# Side-chain changes in a minibinder for a Corynebacterium DUF5318 family protein

Target sequence: MTGVSWTETRNHQLDRQRLLAEYRRGEISAEELRQSSRRLIDAADFHGEPQVRPCPLCGKRTLKNVIWIFGDNLGKIAGTARSRREVEALAETYGDITAHIVEVCVHCRWNVLLREMLVRVGSGTSKPRVEEK

Starting binder, 68 residues: MSRRERLERRGRRALRAMRRLARDNPEGSEIVLDFEFFFRIALRAGNYRSAERFLAIFTEEFREELAQ

Here is the predicted structure of the unmutated complex.
């Protein structure tokens, strides 16, 4: 840790398991689950972290985890895909960042939100405000 | 009406309008998929500021696409 912390604020693993159980029971079609836009696929190809587990829909080893960042302080860069290192650098510049980790299959367009993280710089990296005057 | 309920209403109205206008526009339809995914995720996470930003960002991007 380089003075930046990642705190899980939401975990969607149970939602993922419920969705896949519905799919296996035939209650949701594969088409309904394959809703990745071209932008999401391209972001996963460029920024995505490859995963070893196979895609739950197509079975191929084509899963990527993509980080999408948000925050009131990010202006135009909110809603963009970033690598972990880029997120940490941006947090050092702009302050707290909300990061959504998205599982994307670049082959069949499956996607699901895995978790939400708060990315924060520790207080030891900044001086106390001296302009209390 | 709660902040979540107000945003859900705004999002549904925007989504319906965008889907209607994206008929016969493949690039517009891709933006609709982005909006539906990211706006819904922000709402489910209780990230209402993010949801409002997504509404603004994707509707502007959609407007720009239609202006091409």
């Amino acid at each position: 840790m380089t003075g930046v912390s990642w705190t899980e604020t939401r975990n969607h693993q149970l939602d993922r398991q419920r969705l896949l159980a519905e799919y296996r029971r035939g209650e949701i079609s594969a088409e309904e689950l394959r809703q990745s836009s071209r932008r999401l696929i391209d972001a996963a190809d460029f920024h995505g972290e490859p995963q070893v587990r196979p895609c739950p829909l197509c079975g191929k080893r084509t899963l990527k985890n993509v980080i999408w960042i948000f925050g009131d302080n990010l202006g135009k860069i909110a809603g963009t895909a970033r690598s972990r290192r880029e997120v940490e650098a941006l947090a050092e510049t702009y302050g707290d960042i909300t990061a959504h980790i998205v599982e994307v299959c670049v082959h069949c367009r499956w996607n699901v939100l895995l978790r939400e993280m708060l990315v924060r710089v520790g207080s030891g990296t900044s001086k106390p405000r001296v302009e209390e005057k | 009406m709660s902040r979540r309920e107000r945003l859900e209403r705004r999002g549904r109205r925007a989504l319906r309008a965008m889907r209607r206008l994206a008929r016969d526009n493949p690039e517009g339809s891709e933006i609709v998929l982005d909006f539906e995914f990211f706006f819904r995720i922000a709402l489910r996470a209780g990230n209402y500021r993010s949801a409002e930003r997504f509404l603004a960002i994707f509707t502007e991007e959609f407007r720009e696409e239609l202006a091409q």

The site on this DUF5318 protein combined a polar stretch (S37, R38, R39) with a largely hydrophobic surface (L40, W68, F70, H100, V102, L113), beside a loop containing G71 and D72. The binder met it with helices 2 and 3. Nothing was measured in a laboratory: all structures and outcomes were computed predictions.

Each mutant was made from, and compared with, the template, meaning the best design up to that point. Residues below belong to the binder unless assigned to the target.

## Helices 2 and 3 and their connecting loop

Mutant 1 combined I to M at position 57 with F to L at position 58, both in helix 3, and underperformed in silico. I57 had made no consistent contact and F58 had only grazed target R39, yet the mutant could not be placed reliably. The contacts did not explain this loss.

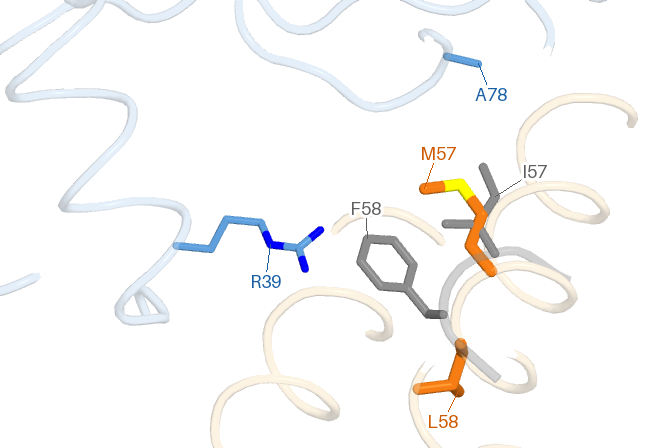
I to M at position 57 and F to L at position 58, overlaid on the template's pose near target R39 and A78, with old side chains gray, new ones orange and target residues blue. The close-ups each come from a single predicted structure, whose polar contacts are dashed; the text counts only contacts that most of the models share.

Mutant 2, D to V at position 34 in helix 2, came out about level and was not kept. D34 had hydrogen-bonded to target S37 and formed a salt bridge with target R39. Valine could do neither, and in a different pose it lay against target W68 and G79, where hydrophobic packing may have compensated.

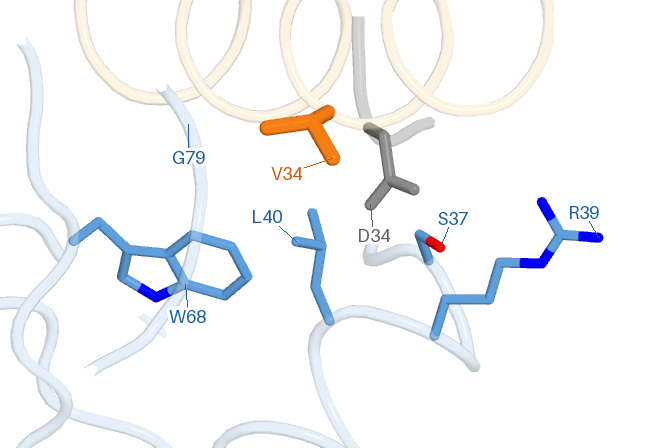
D to V at position 34, with target S37, R39, W68 and G79.

Mutant 3, N to L at position 47 in the loop, gave a predicted gain. N47 had only brushed target T98, whereas L47 rested against target F70, G71 and D72. F38 also gained contact with target F70. A nonpolar side chain probably covered this aromatic patch better than an amide, and the mutant became the template.

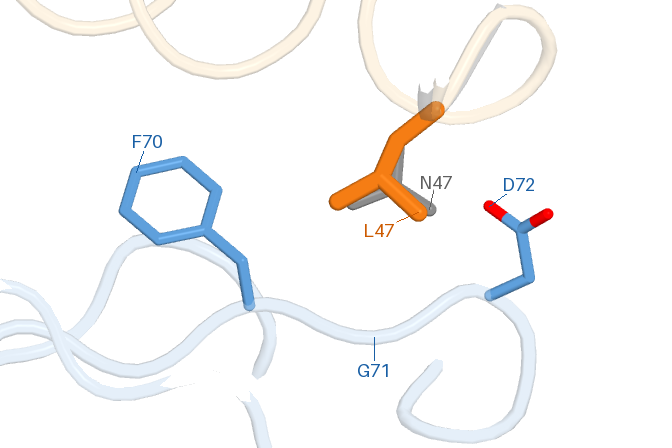
N to L at position 47, with the old binder overlaid on the new pose beside target F70, G71 and D72.

Mutant 4 paired D to E at position 34 with R to E at position 53, and the predicted loss was large. D34 had engaged target S37 and R39, while R53 in helix 3 had touched target K76 and hydrogen-bonded to the backbone of target G75 and A78. No reliable pose remained. Either the longer acid at 34 or the removal of arginine's hydrogen-bond donors could have been responsible.

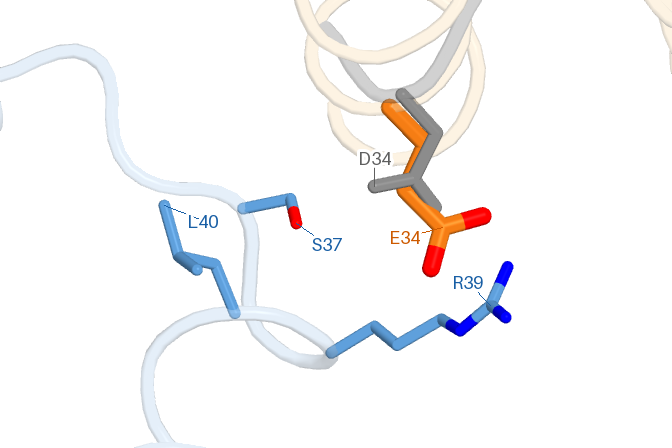
D to E at position 34, with target S37, R39 and L40.

Mutant 5, D to A at position 34, underperformed badly in silico and had no dependable pose. Alanine could not keep the polar links to target S37 and R39, and it was presumably too small for the alternative packing seen with valine.

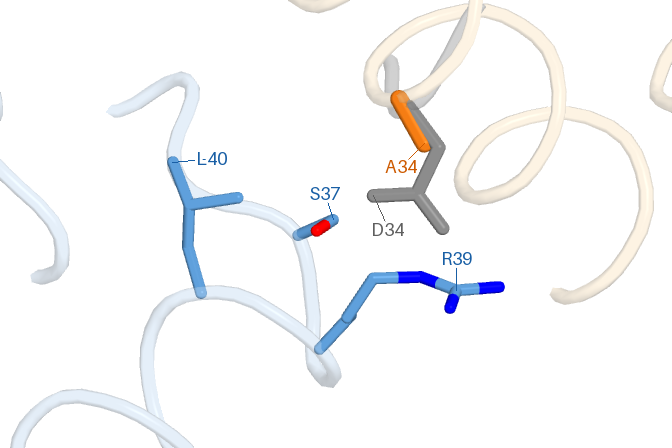
D to A at position 34, overlaid on the template's pose near target S37, R39 and L40.

Mutant 6 carried E to D at position 27 and F to N at position 38, both in helix 2, and showed a predicted loss. E27's salt bridge to target R38 disappeared. F38 had nestled among target R39, W68, F70 and G79, whereas N38 hydrogen-bonded to the backbone of target G71 in an altered pose. The effects of the shorter acid and the missing ring could not be separated.

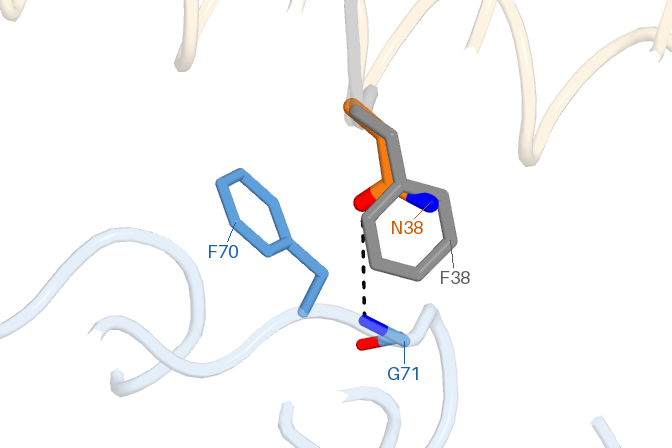
F to N at position 38, with the old binder overlaid on the new pose beside target F70 and G71.

Mutant 7, L to F at position 33 in helix 2, brought a large predicted loss. L33 had fitted against target Q35 and S37, but with phenylalanine the binder's placement became uncertain. The rigid ring may have been too bulky to lie along this target loop.

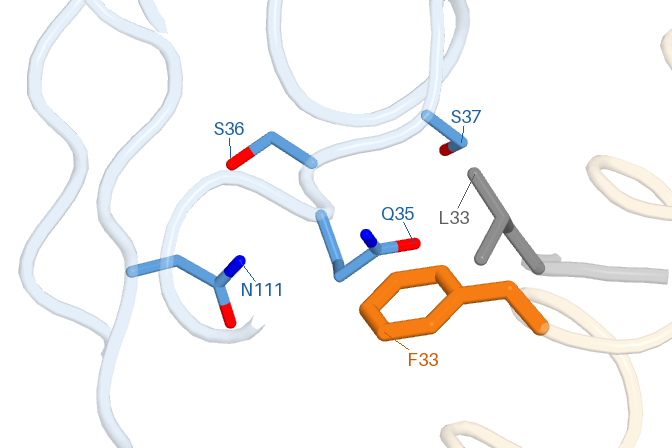
L to F at position 33, with target Q35, S36, S37 and N111.

## Around target H100 and D72

Mutant 8, I to L at position 41 in helix 2, outperformed the template in silico and replaced it. Both side chains touched target F70, H100 and L113, but L41 added a hydrogen bond from its backbone to target H100, and R44 reached target L113. Moving the side-chain branch away from the backbone probably let the helix settle more snugly on the target's strands.

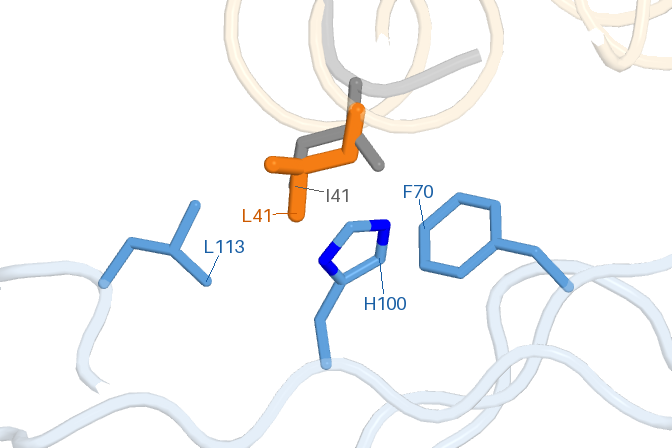
I to L at position 41, with target F70, H100 and L113.

Mutant 9, S to T at position 50 in helix 3, produced a predicted gain and was carried forward. S50 had hydrogen-bonded to target D72 and the backbone of target G71. T50 kept those bonds and added one to the backbone of target D72, while R53 settled against target G75. The extra methyl group may have held the hydroxyl in a useful orientation.

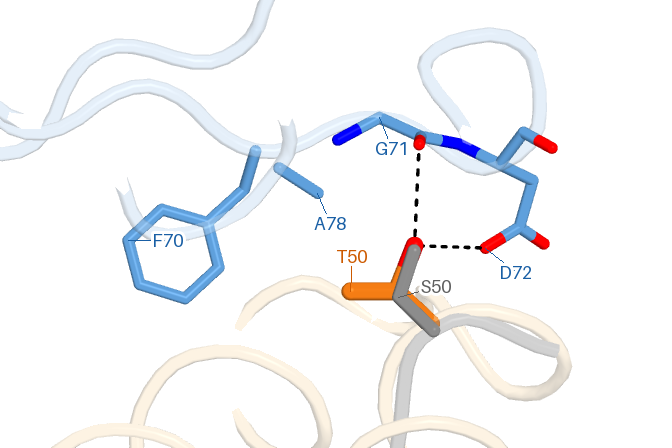
S to T at position 50, with target F70, G71, D72 and A78.

Mutant 10 joined R to M at position 49 with E to N at position 61, both in helix 3, and underperformed heavily in silico. M49 still touched target D72 but lacked R49's backbone hydrogen bond to it. N61 lost E61's faint contact with target R39, F38 left target L40, and R53 left target G75. Removing a positive charge beside an aspartate may have hurt, although neither change was tested alone.

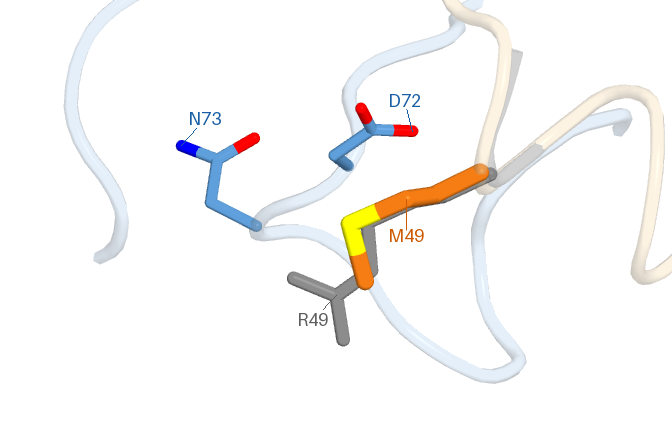
R to M at position 49, with target D72 and N73.

## The hydrophobic face and its borders

Mutant 11, with F to A at position 38 and L to H at position 41, registered a predicted loss. F38 had spanned target R39, L40, W68, F70 and G79, whereas alanine scarcely reached target F70. H41 kept leucine's packing partners and hydrogen-bonded to target H100. Elsewhere R44 gained target E116, but A42 lost target F70 and R53 lost target K76. The missing ring was conspicuous, but this pair could not establish it as the cause.

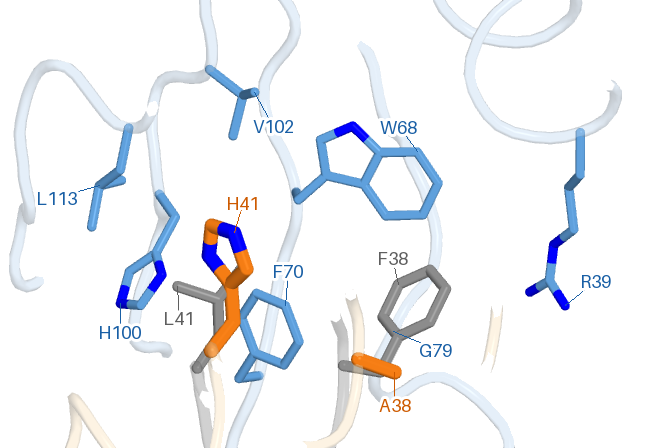
F to A at position 38 and L to H at position 41, with target W68, F70, H100 and L113.

Mutant 12, F to Y at position 37 in helix 2, suffered a large predicted loss. F37 had sat against target L40, W68 and V102, while tyrosine only skimmed the latter two. F38 and A42 also lost packing, although E61 gained a salt bridge to target R39. The added hydroxyl probably fitted poorly among these nonpolar residues.

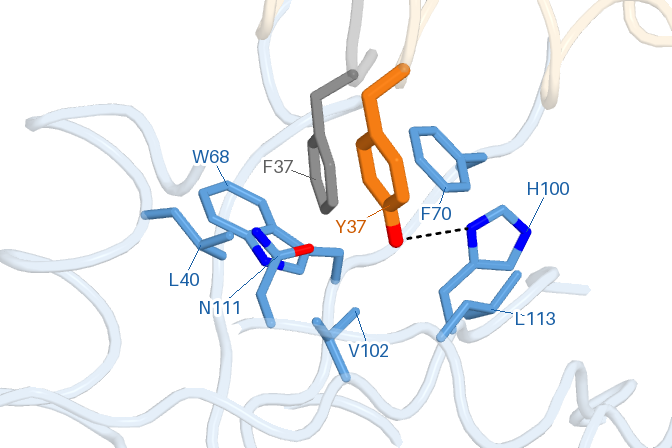
F to Y at position 37, with target L40, W68 and V102.

Mutant 13, L to H at position 41 alone, greatly underperformed in silico. The pose changed, and histidine lay against target V112 and L113, away from leucine's other partners, target F70 and H100. Since histidine had occupied the usual site in mutant 11, its fit seemed to depend on the rest of the binder.

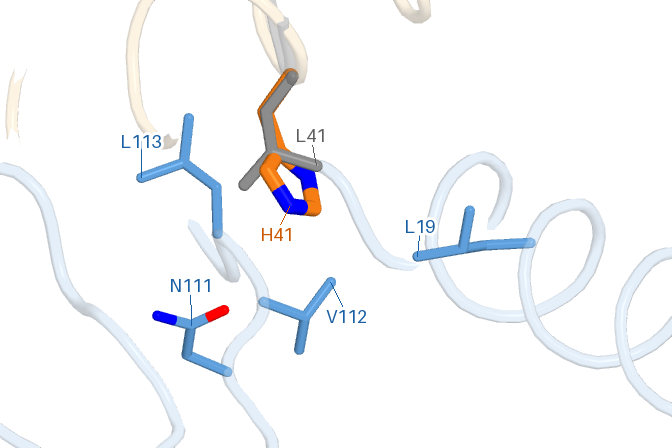
L to H at position 41, with the old binder overlaid on the new pose beside target N111, V112 and L113.

Mutant 14, F to V at position 37, gave a large predicted loss and could not be positioned with confidence. Valine was probably too short to bridge target L40, W68 and V102 as F37 had. Together with the tyrosine result, this suggested a need for both bulk and a nonpolar tip.

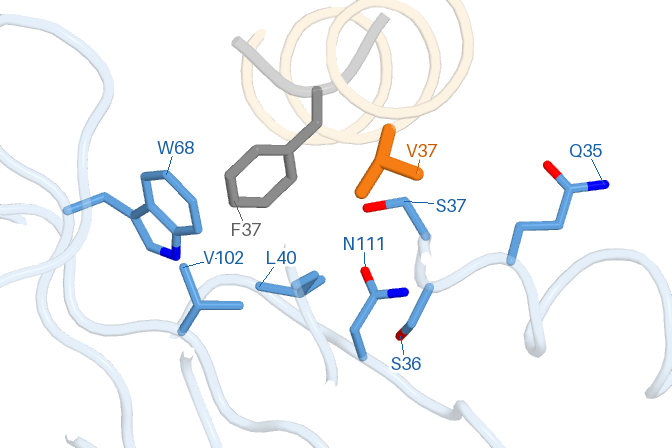
F to V at position 37, with target L40, W68, V102 and N111.

Mutant 15, E to Y at position 61, fell far below the template in silico. E61 had only grazed target R39, and tyrosine made no lasting contact. Charge attraction may have mattered, but so small a difference in contacts did not explain the size of the loss.

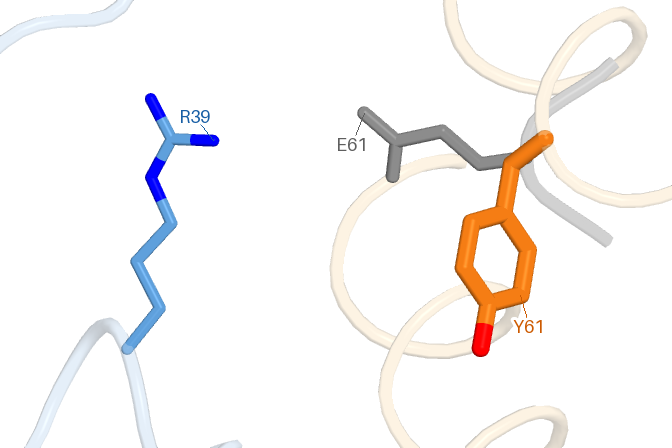
E to Y at position 61, with target R39.

Mutant 16, L to V at position 41, led to a large predicted loss. Valine still touched target F70, H100 and L113, but E30 left target S37, R53 left target G75, and T50 lost its bond to the backbone of target D72. Valine branches near the backbone like isoleucine and is shorter, so it may have shifted how the whole binder sat.

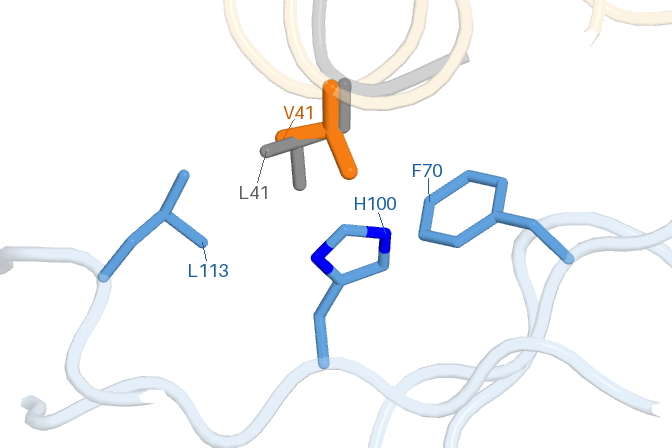
L to V at position 41, with target F70, H100 and L113.

## The rim and the target's strands

Mutant 17, R to Y at position 44 in helix 2, left the prediction essentially unchanged. R44 had pressed against target R10 despite their like charges. Y44 hydrogen-bonded to that residue through its backbone and leaned on target L113. Removing the apparent repulsion brought no net benefit, and R44 stayed.

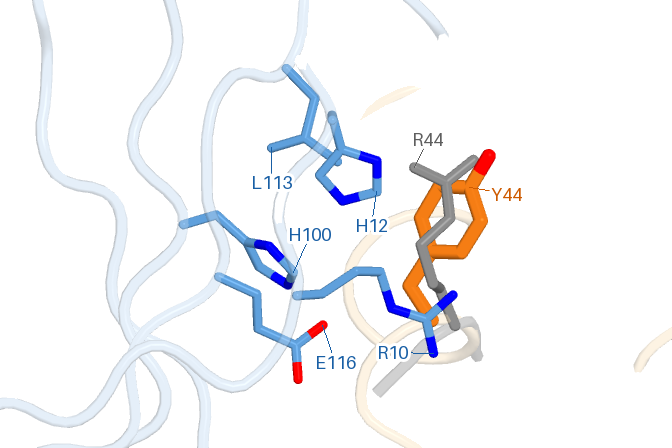
R to Y at position 44, with target R10, H12, L113 and E116.

Mutant 18, F to W at position 58, roughly matched the template in silico and was not kept. Either ring made only glancing contact with target R39, so the extra bulk apparently added little. R44 no longer sat close to the charge of target R10, again without evident benefit.

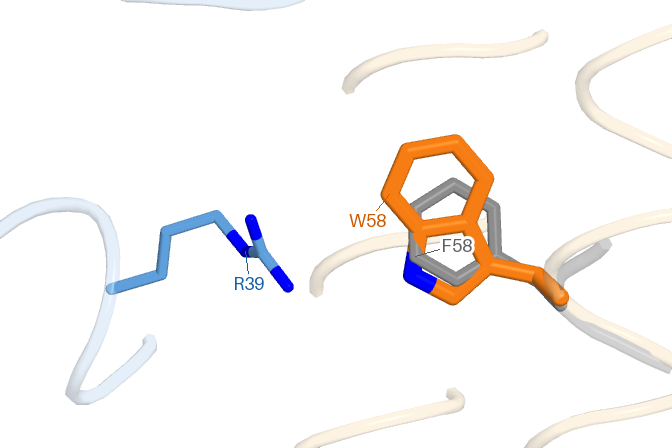
F to W at position 58, with target R39.

Mutant 19 combined L to H at position 41 with Y to L at position 48 in helix 3, and outperformed the template in silico. H41 retained leucine's contacts with target F70, H100 and L113 and hydrogen-bonded to that histidine. R44 gained target E116 and L47 gained target T98, while A42 lost target F70. Only L48 distinguished this mutant from mutant 13, so it evidently made H41 workable. Like Y48, it hardly touched target D72, which suggested an indirect effect. Both changes were kept.

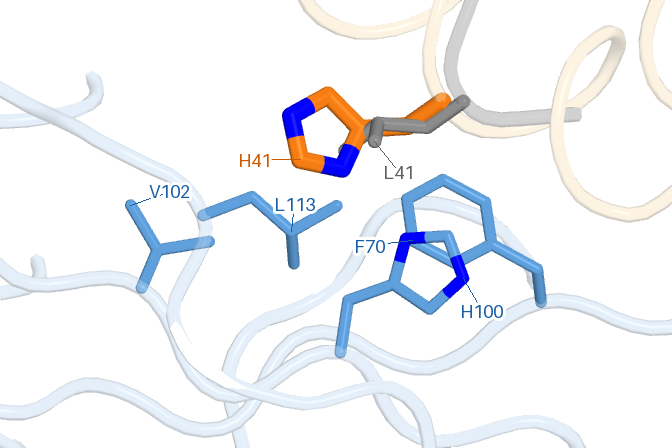
L to H at position 41, with target F70, H100, V102 and L113.

## The whole interface

Mutant 19 was the best design overall, with a confidently modelled interface and a large predicted gain over the start. It carried I to H at position 41, N to L at position 47, Y to L at position 48 and S to T at position 50.

Final binder: MSRRERLERRGRRALRAMRRLARDNPEGSEIVLDFEFFFRHALRAGLLRTAERFLAIFTEEFREELAQ

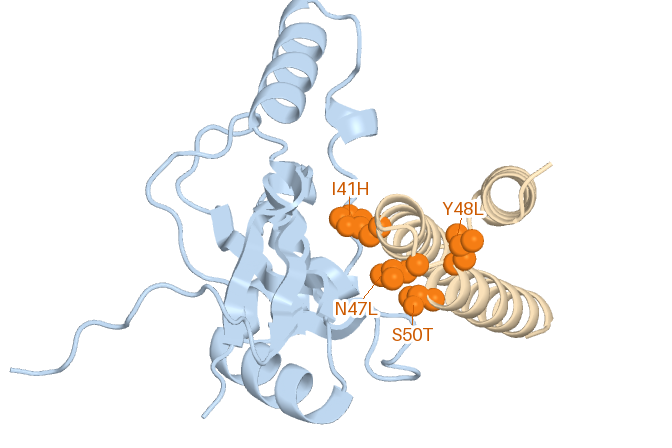
The final complex, with the target pale blue, the binder pale orange and side chains that differ from the start as orange spheres.

The predictions favored a hydrophobic center, with F37 against target L40, W68 and V102, and L47 over target F70. F38 packed broadly across target W68 and F70, although it was never changed alone. At position 41, facing target H100, leucine was preferred to isoleucine or valine, and histidine gave a gain only alongside L48.

Around that center, the predictions favored matched polar groups: aspartate at 34 for target S37 and R39, and threonine at 50 for target G71 and D72. They also supported keeping E61 and, less certainly because the changes were paired, R49 and R53. The changes to avoid were a bulky ring at 33, alanine at 34, tyrosine or valine at 37, valine or an unaccompanied histidine at 41, and tyrosine at 61.